# Shaping a minibinder for a Chloroflexota ATP-binding protein

The starting design is a 66-residue minibinder that lays two helices against an ATP-binding protein from Chloroflexota, or possibly one domain of it. The structures are modeled rather than measured, so every effect on binding is a prediction.

Target: MEQFEICVTSELTNLASIAEFVTQRALVAGMNEDQAFEVQMAVDEACTNAIEHAYQGRSDGNVWICCYIEGDDFVVRVTDEGQPFDPSIISSPDTKAPLEEREIGGLGLFFMQKLMDSVVFLPGRNRGNQVIMRKSRRTAV

Starting design: NEKIKKIEEKPKHAQRKVDMLKRLKEMKENDPENEELAEIVEIYEIQVEILVAKVEKEIEEEKKKQ

This is the structural model for those sequences.
Amino acid sequence: MEQFEICVTSELTNLASIAEFVTQRALVAGMNEDQAFEVQMAVDEACTNAIEHAYQGRSDGNVWICCYIEGDDFVVRVTDEGQPFDPSIISSPDTKAPLEEREIGGLGLFFMQKLMDSVVFLPGRNRGNQVIMRKSRRTAV
Amino acid sequence: NEKIKKIEEKPKHAQRKVDMLKRLKEMKENDPENEELAEIVEIYEIQVEILVAKVEKEIEEEKKKQ
Repeated sequence: MEQFEICVTSELTNLASIAEFVTQRALVAGMNEDQAFEVQMAVDEACTNAIEHAYQGRSDGNVWICCYIEGDDFVVRVTDEGQPFDPSIISSPDTKAPLEEREIGGLGLFFMQKLMDSVVFLPGRNRGNQVIMRKSRRTAV
Repeated sequence: NEKIKKIEEKPKHAQRKVDMLKRLKEMKENDPENEELAEIVEIYEIQVEILVAKVEKEIEEEKKKQ
């Protein structure tokens, strides 16, 4: 199983490079443009979580994005070395609060789960946080 | 200057989200019977509105300090 990985710093300006990398890997894996965009959106939310929660806005942390194929699934693993955070802080969207009081990350897990077939948060092997996301390469059912 | 870079980074991030919302709306227009996509667009638009408002507030507060 061939894996493709990049490592970038925890800067918001790197999200564009991550999106390009993930989109290219998804297209090469046989996903269509819309599927690749959905993967890119999910990865964007995961990386934003790393920057804002694991690194608390610091720009000197590392974020690894690893892509591979496993059976029919395109798999993306996002890893950081930041402060471990409880996935529950991003698992329940609060769409009722005033706009000024809502947490941006409160909807991130919702989008990852809507866009991907599977989202699993794991301890980052004692290195912060890890999320593994899977999406079938088959045309939509 | 690191401080200036950090201030400019947030509006660019918000613009990225706005651009993604536009792409999602385009996908919805091309697949109007997809109710799940319509829900995604609706909720993502709320998130983008929250982000834009927060960024605008933070920029305004930073200007007052200067």

On the binder's helix 1, R16, K17 and R23 form salt bridges with the target's acidic D44, E45 and D34, while M20, L24 and M27 gather around target F37. On helix 2, I40, I43, Y44, Q47 and I50 cover a hydrophobic stretch that includes target I104, L107, F110 and F111. Mutations always refer to the binder, and each round is compared with the working design, the best so far.

## 1. Positions 43, 44 and 50

What does I43->W + Y44->M + I50->Y do to helix 2? It scores level with the starting design, which stays. The larger W43 adds target R102, but M44 loses target M41, and Y50 retains only target I104. Gains and losses may cancel.

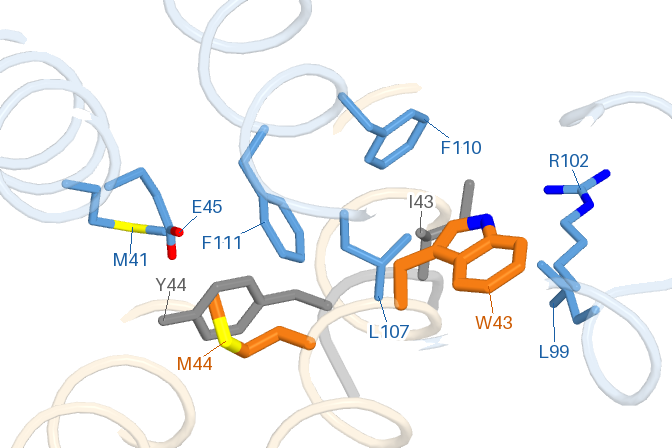
I43->W and Y44->M near target R102, F110 and F111, with old side chains gray, new ones orange and target residues blue. Throughout, dashed lines are the polar contacts of just the one model drawn; some don't hold up in repeat predictions, and the text doesn't count them.

## 2. Positions 23, 39 and 44

How does R23->Y + E39->P + Y44->F fare? It scores far below the working design, and no reliable pose emerges. Tyrosine cannot reproduce R23's salt bridge to target D34. Proline gives up E39's bridge to target K114 and tends to disrupt helices. Either could contribute.

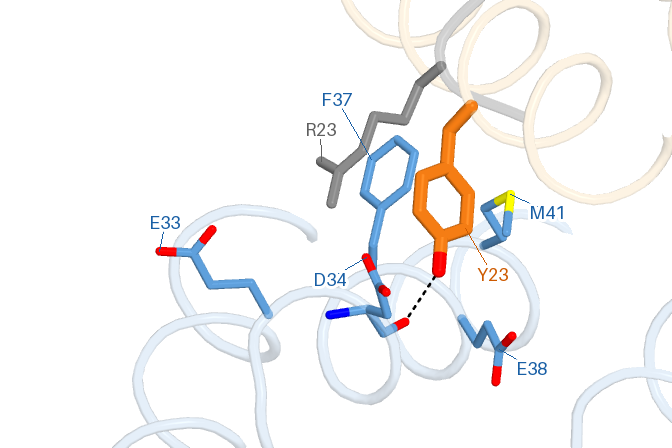
R23->Y beside target D34, F37 and E38.

## 3. Positions 17, 23 and 50

And K17->Q + R23->Y + I50->Y? This underperforms badly in silico, again without a trustworthy placement. Helix 1 sheds two positive charges that paired with target D44, E45 and D34. R23->Y is common to both collapses, which makes it a suspect, though it is never tested alone.

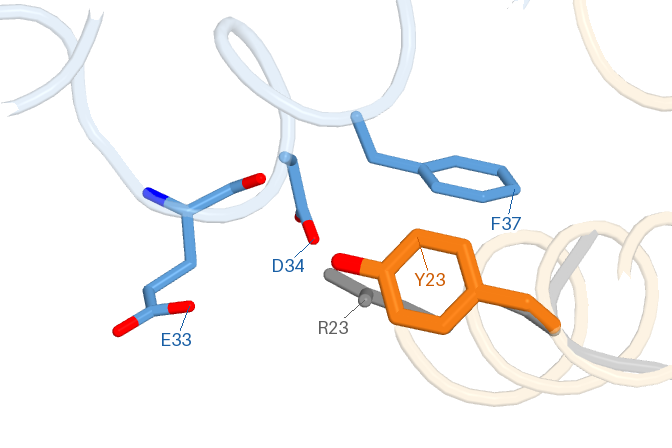
R23->Y near target E33, D34 and F37, with the variant laid onto the earlier design's pose.

## 4. Positions 44, 54 and 57

What follows from Y44->R + K54->R + K57->L on helix 2? The set is computed to be unfavorable. R44 gains a salt bridge to target E45 but leaves target M41, and binder E9 loses target L12. R54 rests on target I104, while L57 finds no lasting partner. A charge beside target F111 may cost more than the bridge repays.

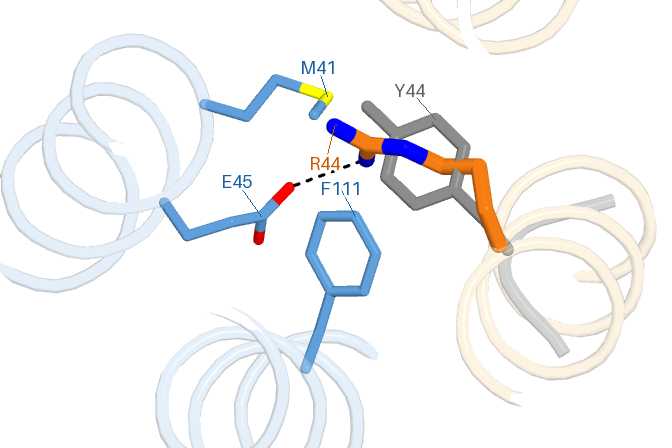
Y44->R among target M41, E45 and F111.

## 5. Positions 13, 16 and 36

Where does H13->D + R16->F + E36->H lead? The variant scores far below the working design and cannot be placed with confidence. H13 lay against target L12, and E36 only grazed target K114. R16 had more to lose, since phenylalanine cannot replace its salt bridge to target D44.

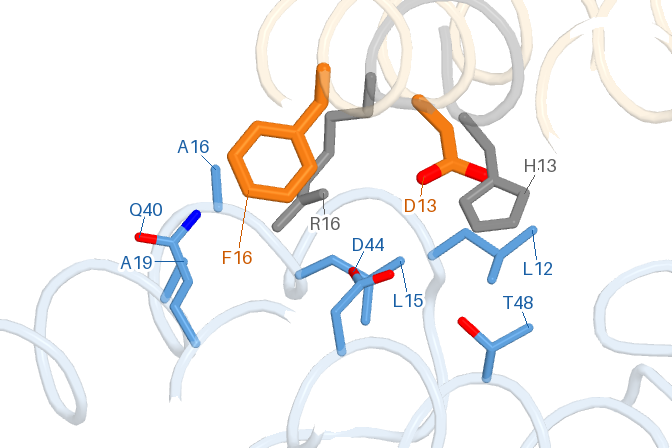
R16->F and H13->D near target L12, L15, A16 and D44.

## 6. Positions 16, 24 and 46

What about R16->Q + L24->S + I46->V? It underperforms in silico. Neutral Q16 still lies on target L15 and A16 but lacks the bridge to target D44. The shorter S24 hardly reaches target F37 and M41, and V46 leaves target R102. Binder R23 also loses its bridge, so both charge pairing and packing thin out.

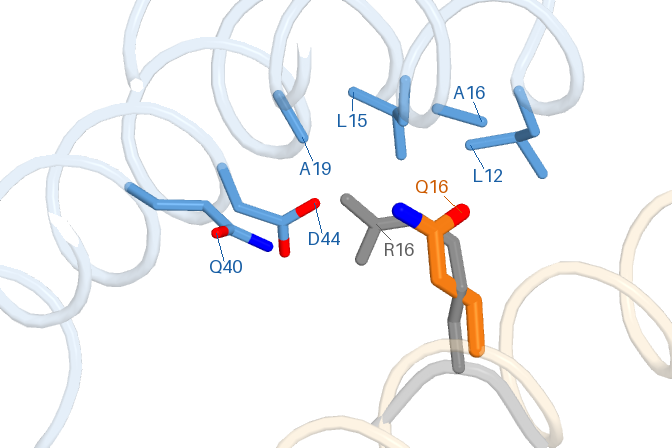
Position 16 with R16->Q, beside target L15, A16 and D44.

## 7. Positions 11, 43 and 47

How does P11->V + I43->L + Q47->M compare? It outperforms the starting design in silico and becomes the working design. M47 keeps target I104 and L107 and adds target E45 and F111, plausibly because a flexible, nonpolar chain suits this greasy patch. L43 keeps the same partners, and V11 makes no steady contact, though it may regularize helix 1. The credit cannot be divided.

Elsewhere, binder I40 gains target L115 and binder A53 gains target L99 and E100, while binder R23 loses its salt bridge and binder E9 leaves target L12.

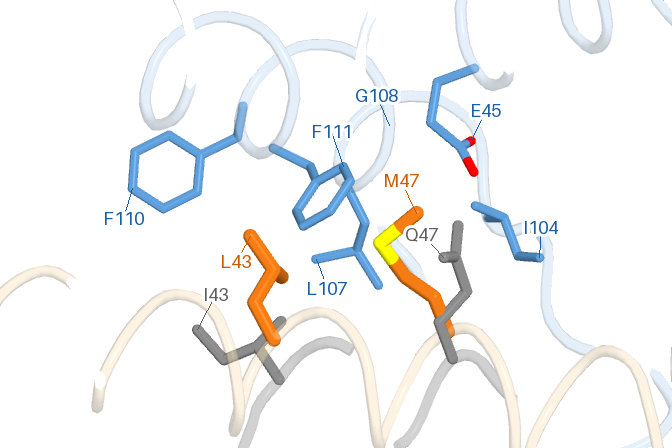
Q47->M and I43->L against target I104, L107, F110 and F111.

## 8. Positions 27 and 51

What comes of M27->V + L51->M? The pair scores below the working design. On helix 1, methionine spanned target D34, F37 and E38, whereas valine reaches only D34. Position 51 offered little before and nothing steady now, so the lost reach at 27 is the likelier cause.

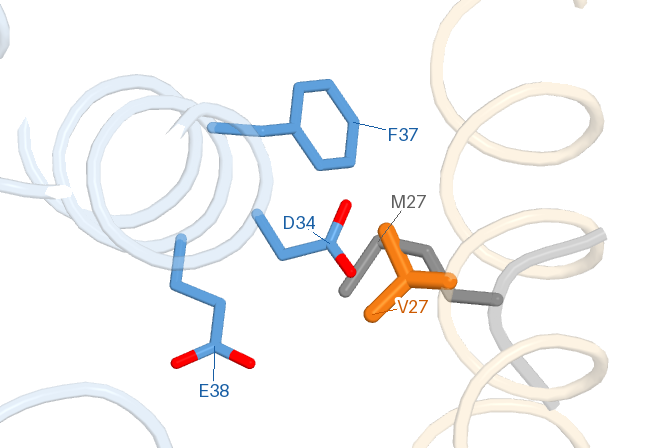
M27->V facing target D34, F37 and E38.

## 9. Positions 9 and 53

Does E9->L + A53->I shift anything? It scores about even with the working design and is not kept. L9 only brushes target T13, where glutamate packed. I53 skims target L99, where alanine met both L99 and E100. Added hydrophobic bulk buys no closer fit at either edge.

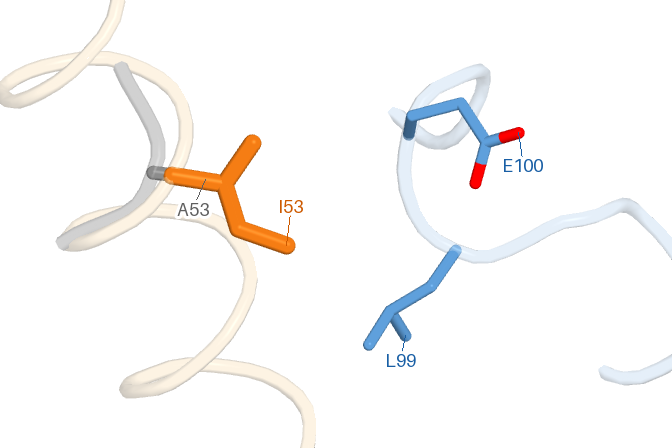
A53->I next to target L99 and E100.

## 10. Positions 43, 47 and 57

What happens with L43->F + M47->Q + K57->R? The set is computed to be roughly neutral and is left behind. F43 loses target L107, Q47 holds only target F111, and R57 drops lysine's salt bridge to target E101. Binder R23 regains its bridge to target D34, which may compensate. A good score evidently does not require methionine at 47 in every setting.

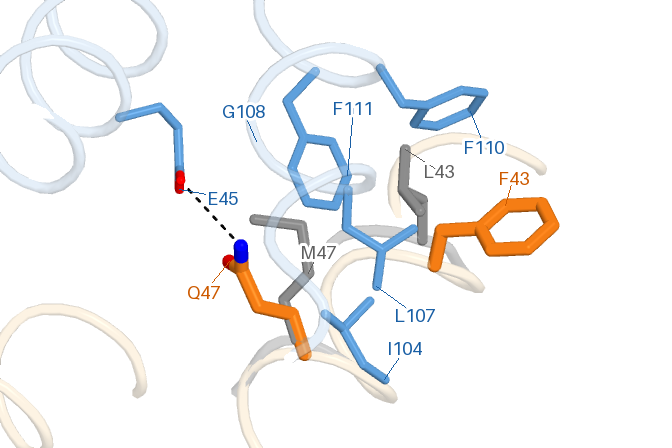
M47->Q and L43->F near target I104, L107, F110 and F111.

## 11. Positions 43, 50 and 53

How does helix 2 take L43->Y + I50->S + A53->G? The variant ties with the working design in silico, so nothing changes. Y43 extends to target P93 and hydrogen-bonds to target R102, while the small S50 and G53 let go of target L99. Tyrosine's reach may offset that retreat.

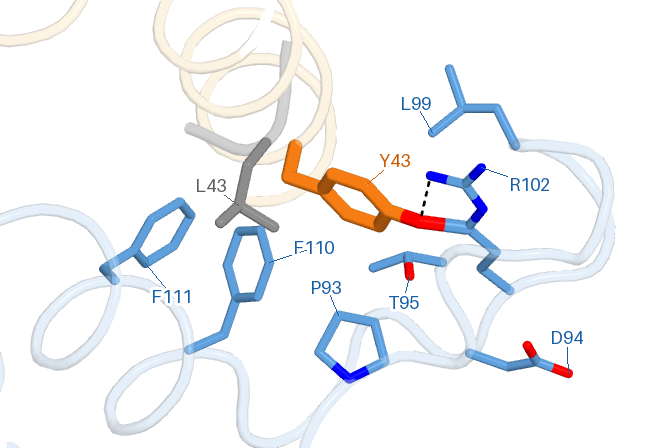
L43->Y among target P93, R102, F110 and F111.

## 12. Positions 13 and 27

What is the effect of H13->F + M27->N on helix 1? It is computed to be unfavorable. F13 adds target L15 and T48 to its contact with L12, but the short, polar N27 scarcely meets target D34 and F37. As in round 8, shortening 27 accompanies a decline, although F13 could share the blame.

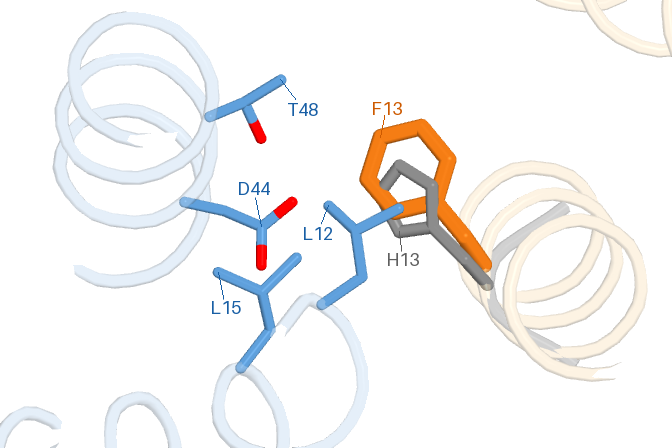
H13->F beside target L12, L15 and T48.

## 13. Positions 16, 24 and 39

Next, what of R16->K + L24->I + E39->K? This scores below the working design. K16 preserves the bridge to target D44 but loses target A16 and arginine's hydrogen bond to the backbone of target L15. I24 slips off target F37. K39 puts a positive charge where glutamate paired with target K114. Even the conservative swaps shed contacts.

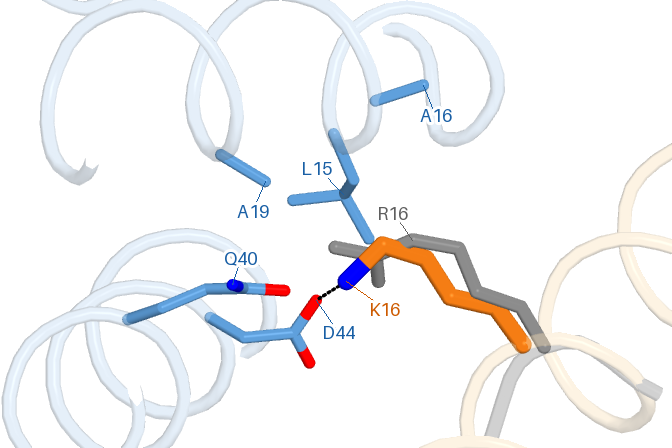
R16->K near target L15, A16 and D44.

## 14. Positions 16 and 47

How does R16->W + M47->V perform? It underperforms in silico. W16 adds target A19 and hydrogen-bonds to target D44, but it has no charge for a salt bridge. The shorter V47 keeps target I104 and L107 while losing E45 and F111. Either loss could matter.

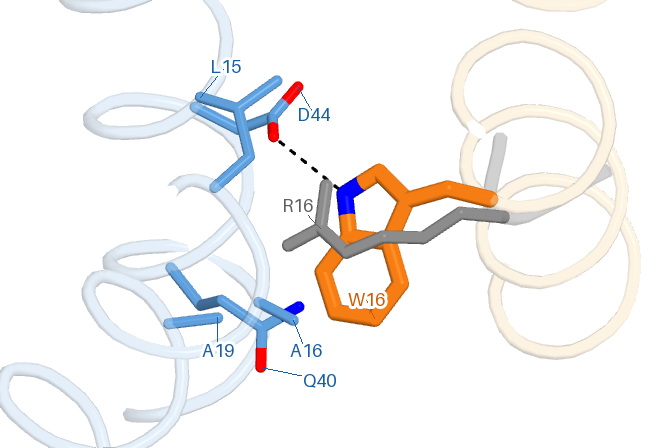
R16->W alongside target L15, A16, A19 and D44.

## 15. Positions 10, 44 and 54

What does K10->I + Y44->L + K54->R bring? It scores on a par with the working design and is not adopted. Position 10 stays marginal at target L12. R54 exchanges contacts with target E100, R102 and E103 for a bridge to target E52. L44 meets target F111 just as tyrosine did, suggesting the ring is dispensable.

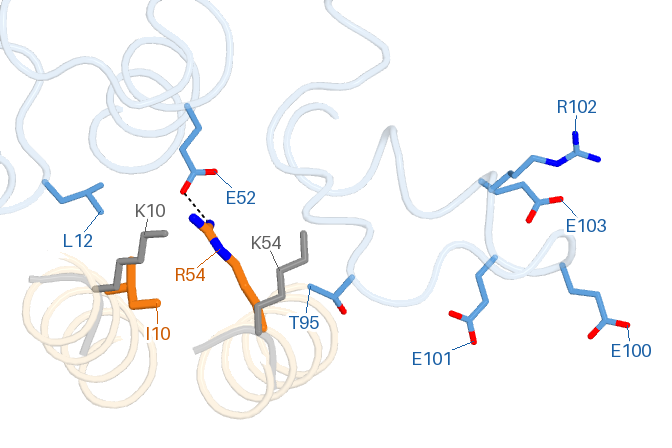
K54->R and K10->I with target L12, E52, E100, R102 and E103.

## 16. Positions 6, 17 and 23

How does helix 1 respond to K6->T + K17->H + R23->V? The set is computed to be unfavorable. T6 loses a hydrogen bond to target S59. H17, shorter and mostly uncharged, forfeits the bridges to target D44 and E45. V23 keeps target F37 but cannot hydrogen-bond to the backbone of target E33. These sites appear to prefer long, basic side chains.

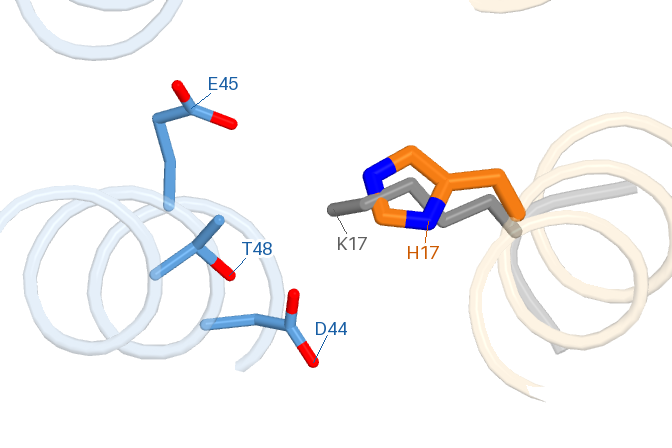
K17->H facing target D44, E45 and T48.

## 17. Positions 10, 16 and 53

And K10->R + R16->F + A53->G? The variant scores below the working design. F16 packs against target L15 and A16 without arginine's salt bridge or hydrogen bond. R10 remains peripheral, and G53 loses target L99 and E100. Since G53 was tolerated in round 11, suspicion falls mainly on F16.

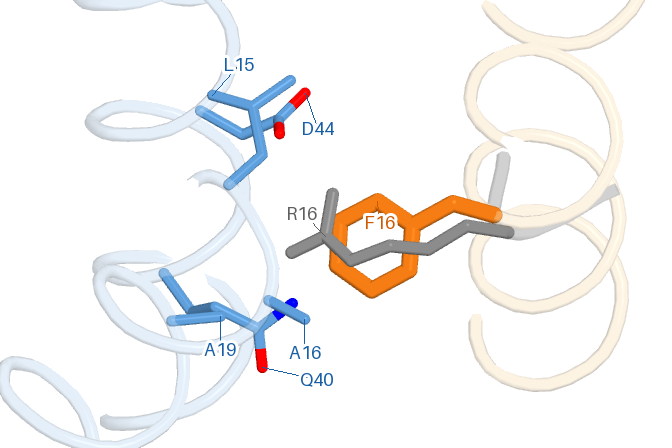
R16->F by target L15, A16 and D44.

## 18. Positions 36, 39 and 40

Where does E36->D + E39->N + I40->W land? It is computed to make little difference, and the working design stands. D36 and N39 have no stable target partners, so the bridge from 39 to target K114 appears expendable here. W40 trades target F111 for E38 while keeping K114 and L115.

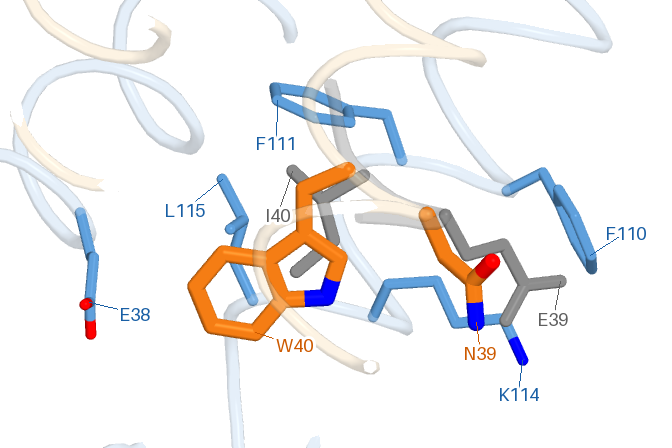
I40->W and E39->N near target E38, F111, K114 and L115.

## 19. Positions 13 and 44

What results from H13->D + Y44->A? The pair scores above the working design and replaces it. D13 still touches target L12, and A44 still touches target F111. Binder K17 trades its bridge to target E45 for a hydrogen bond to target T48, while binder R16 loses its backbone hydrogen bond and binder L24 leaves target F37.

These contacts do not readily explain the gain. Alanine may relieve crowding and favor the helix, and aspartate may steady the nearby R16 and K17. H13->D also appeared in round 5, so that collapse probably depended on its companions.

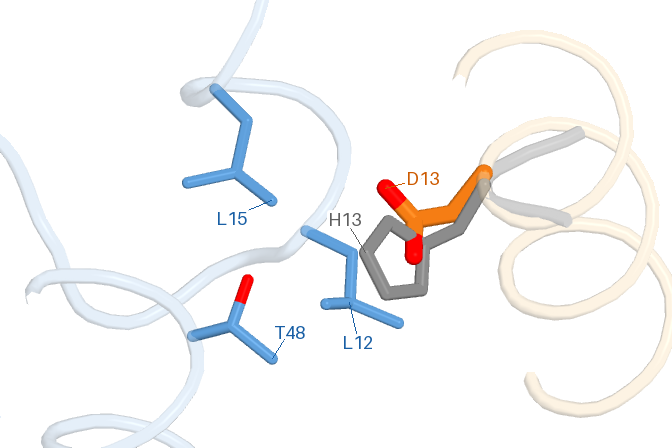
H13->D near target L12, L15 and T48.

## What the predictions favor

The best design overall carries P11->V + H13->D + I43->L + Y44->A + Q47->M. It scores far above the start, with a confidently predicted interface.

Final design: NEKIKKIEEKVKDAQRKVDMLKRLKEMKENDPENEELAEIVELAEIMVEILVAKVEKEIEEEKKKQ

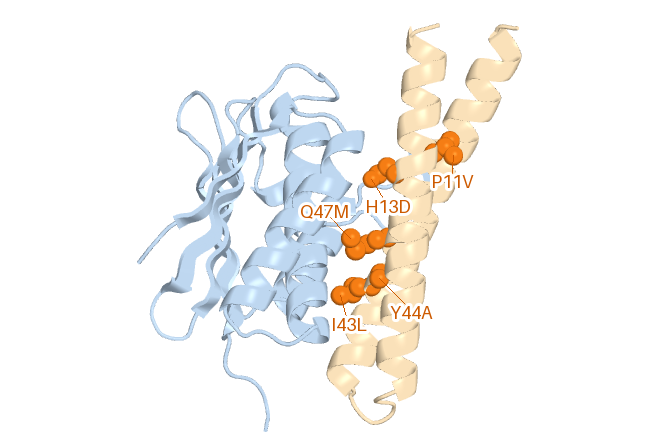
The whole final complex, with the target pale blue, the binder pale orange and side chains that differ from the start as orange spheres.

On helix 1, the predictions favor arginine at 16 and lysine at 17 against target D44. They also favor keeping M20, R23, L24 and M27, whose long side chains cover target F37 and M41. Every variant that replaces 16, 17, 23, 24 or 27 scores lower, though always with other mutations present.

On helix 2, they favor nonpolar I40, L43 and M47 over the target's I104, L107, F110, F111 and L115, with a small alanine sufficient at 44. Binder I50, A53, K54 and K57 follow the target from L99 to I104, with the lysines near its acidic residues. Positions 40, 43, 50 and 53 tolerate some variety, and 43 accepts aromatic rings without a net gain.

The changes to avoid are removing helix 1's positive charges at the interface, shortening the side chains around target F37, and probably placing proline within helix 2 or a charge at 44. Extra bulk or an extra salt bridge is no guarantee of better predicted binding.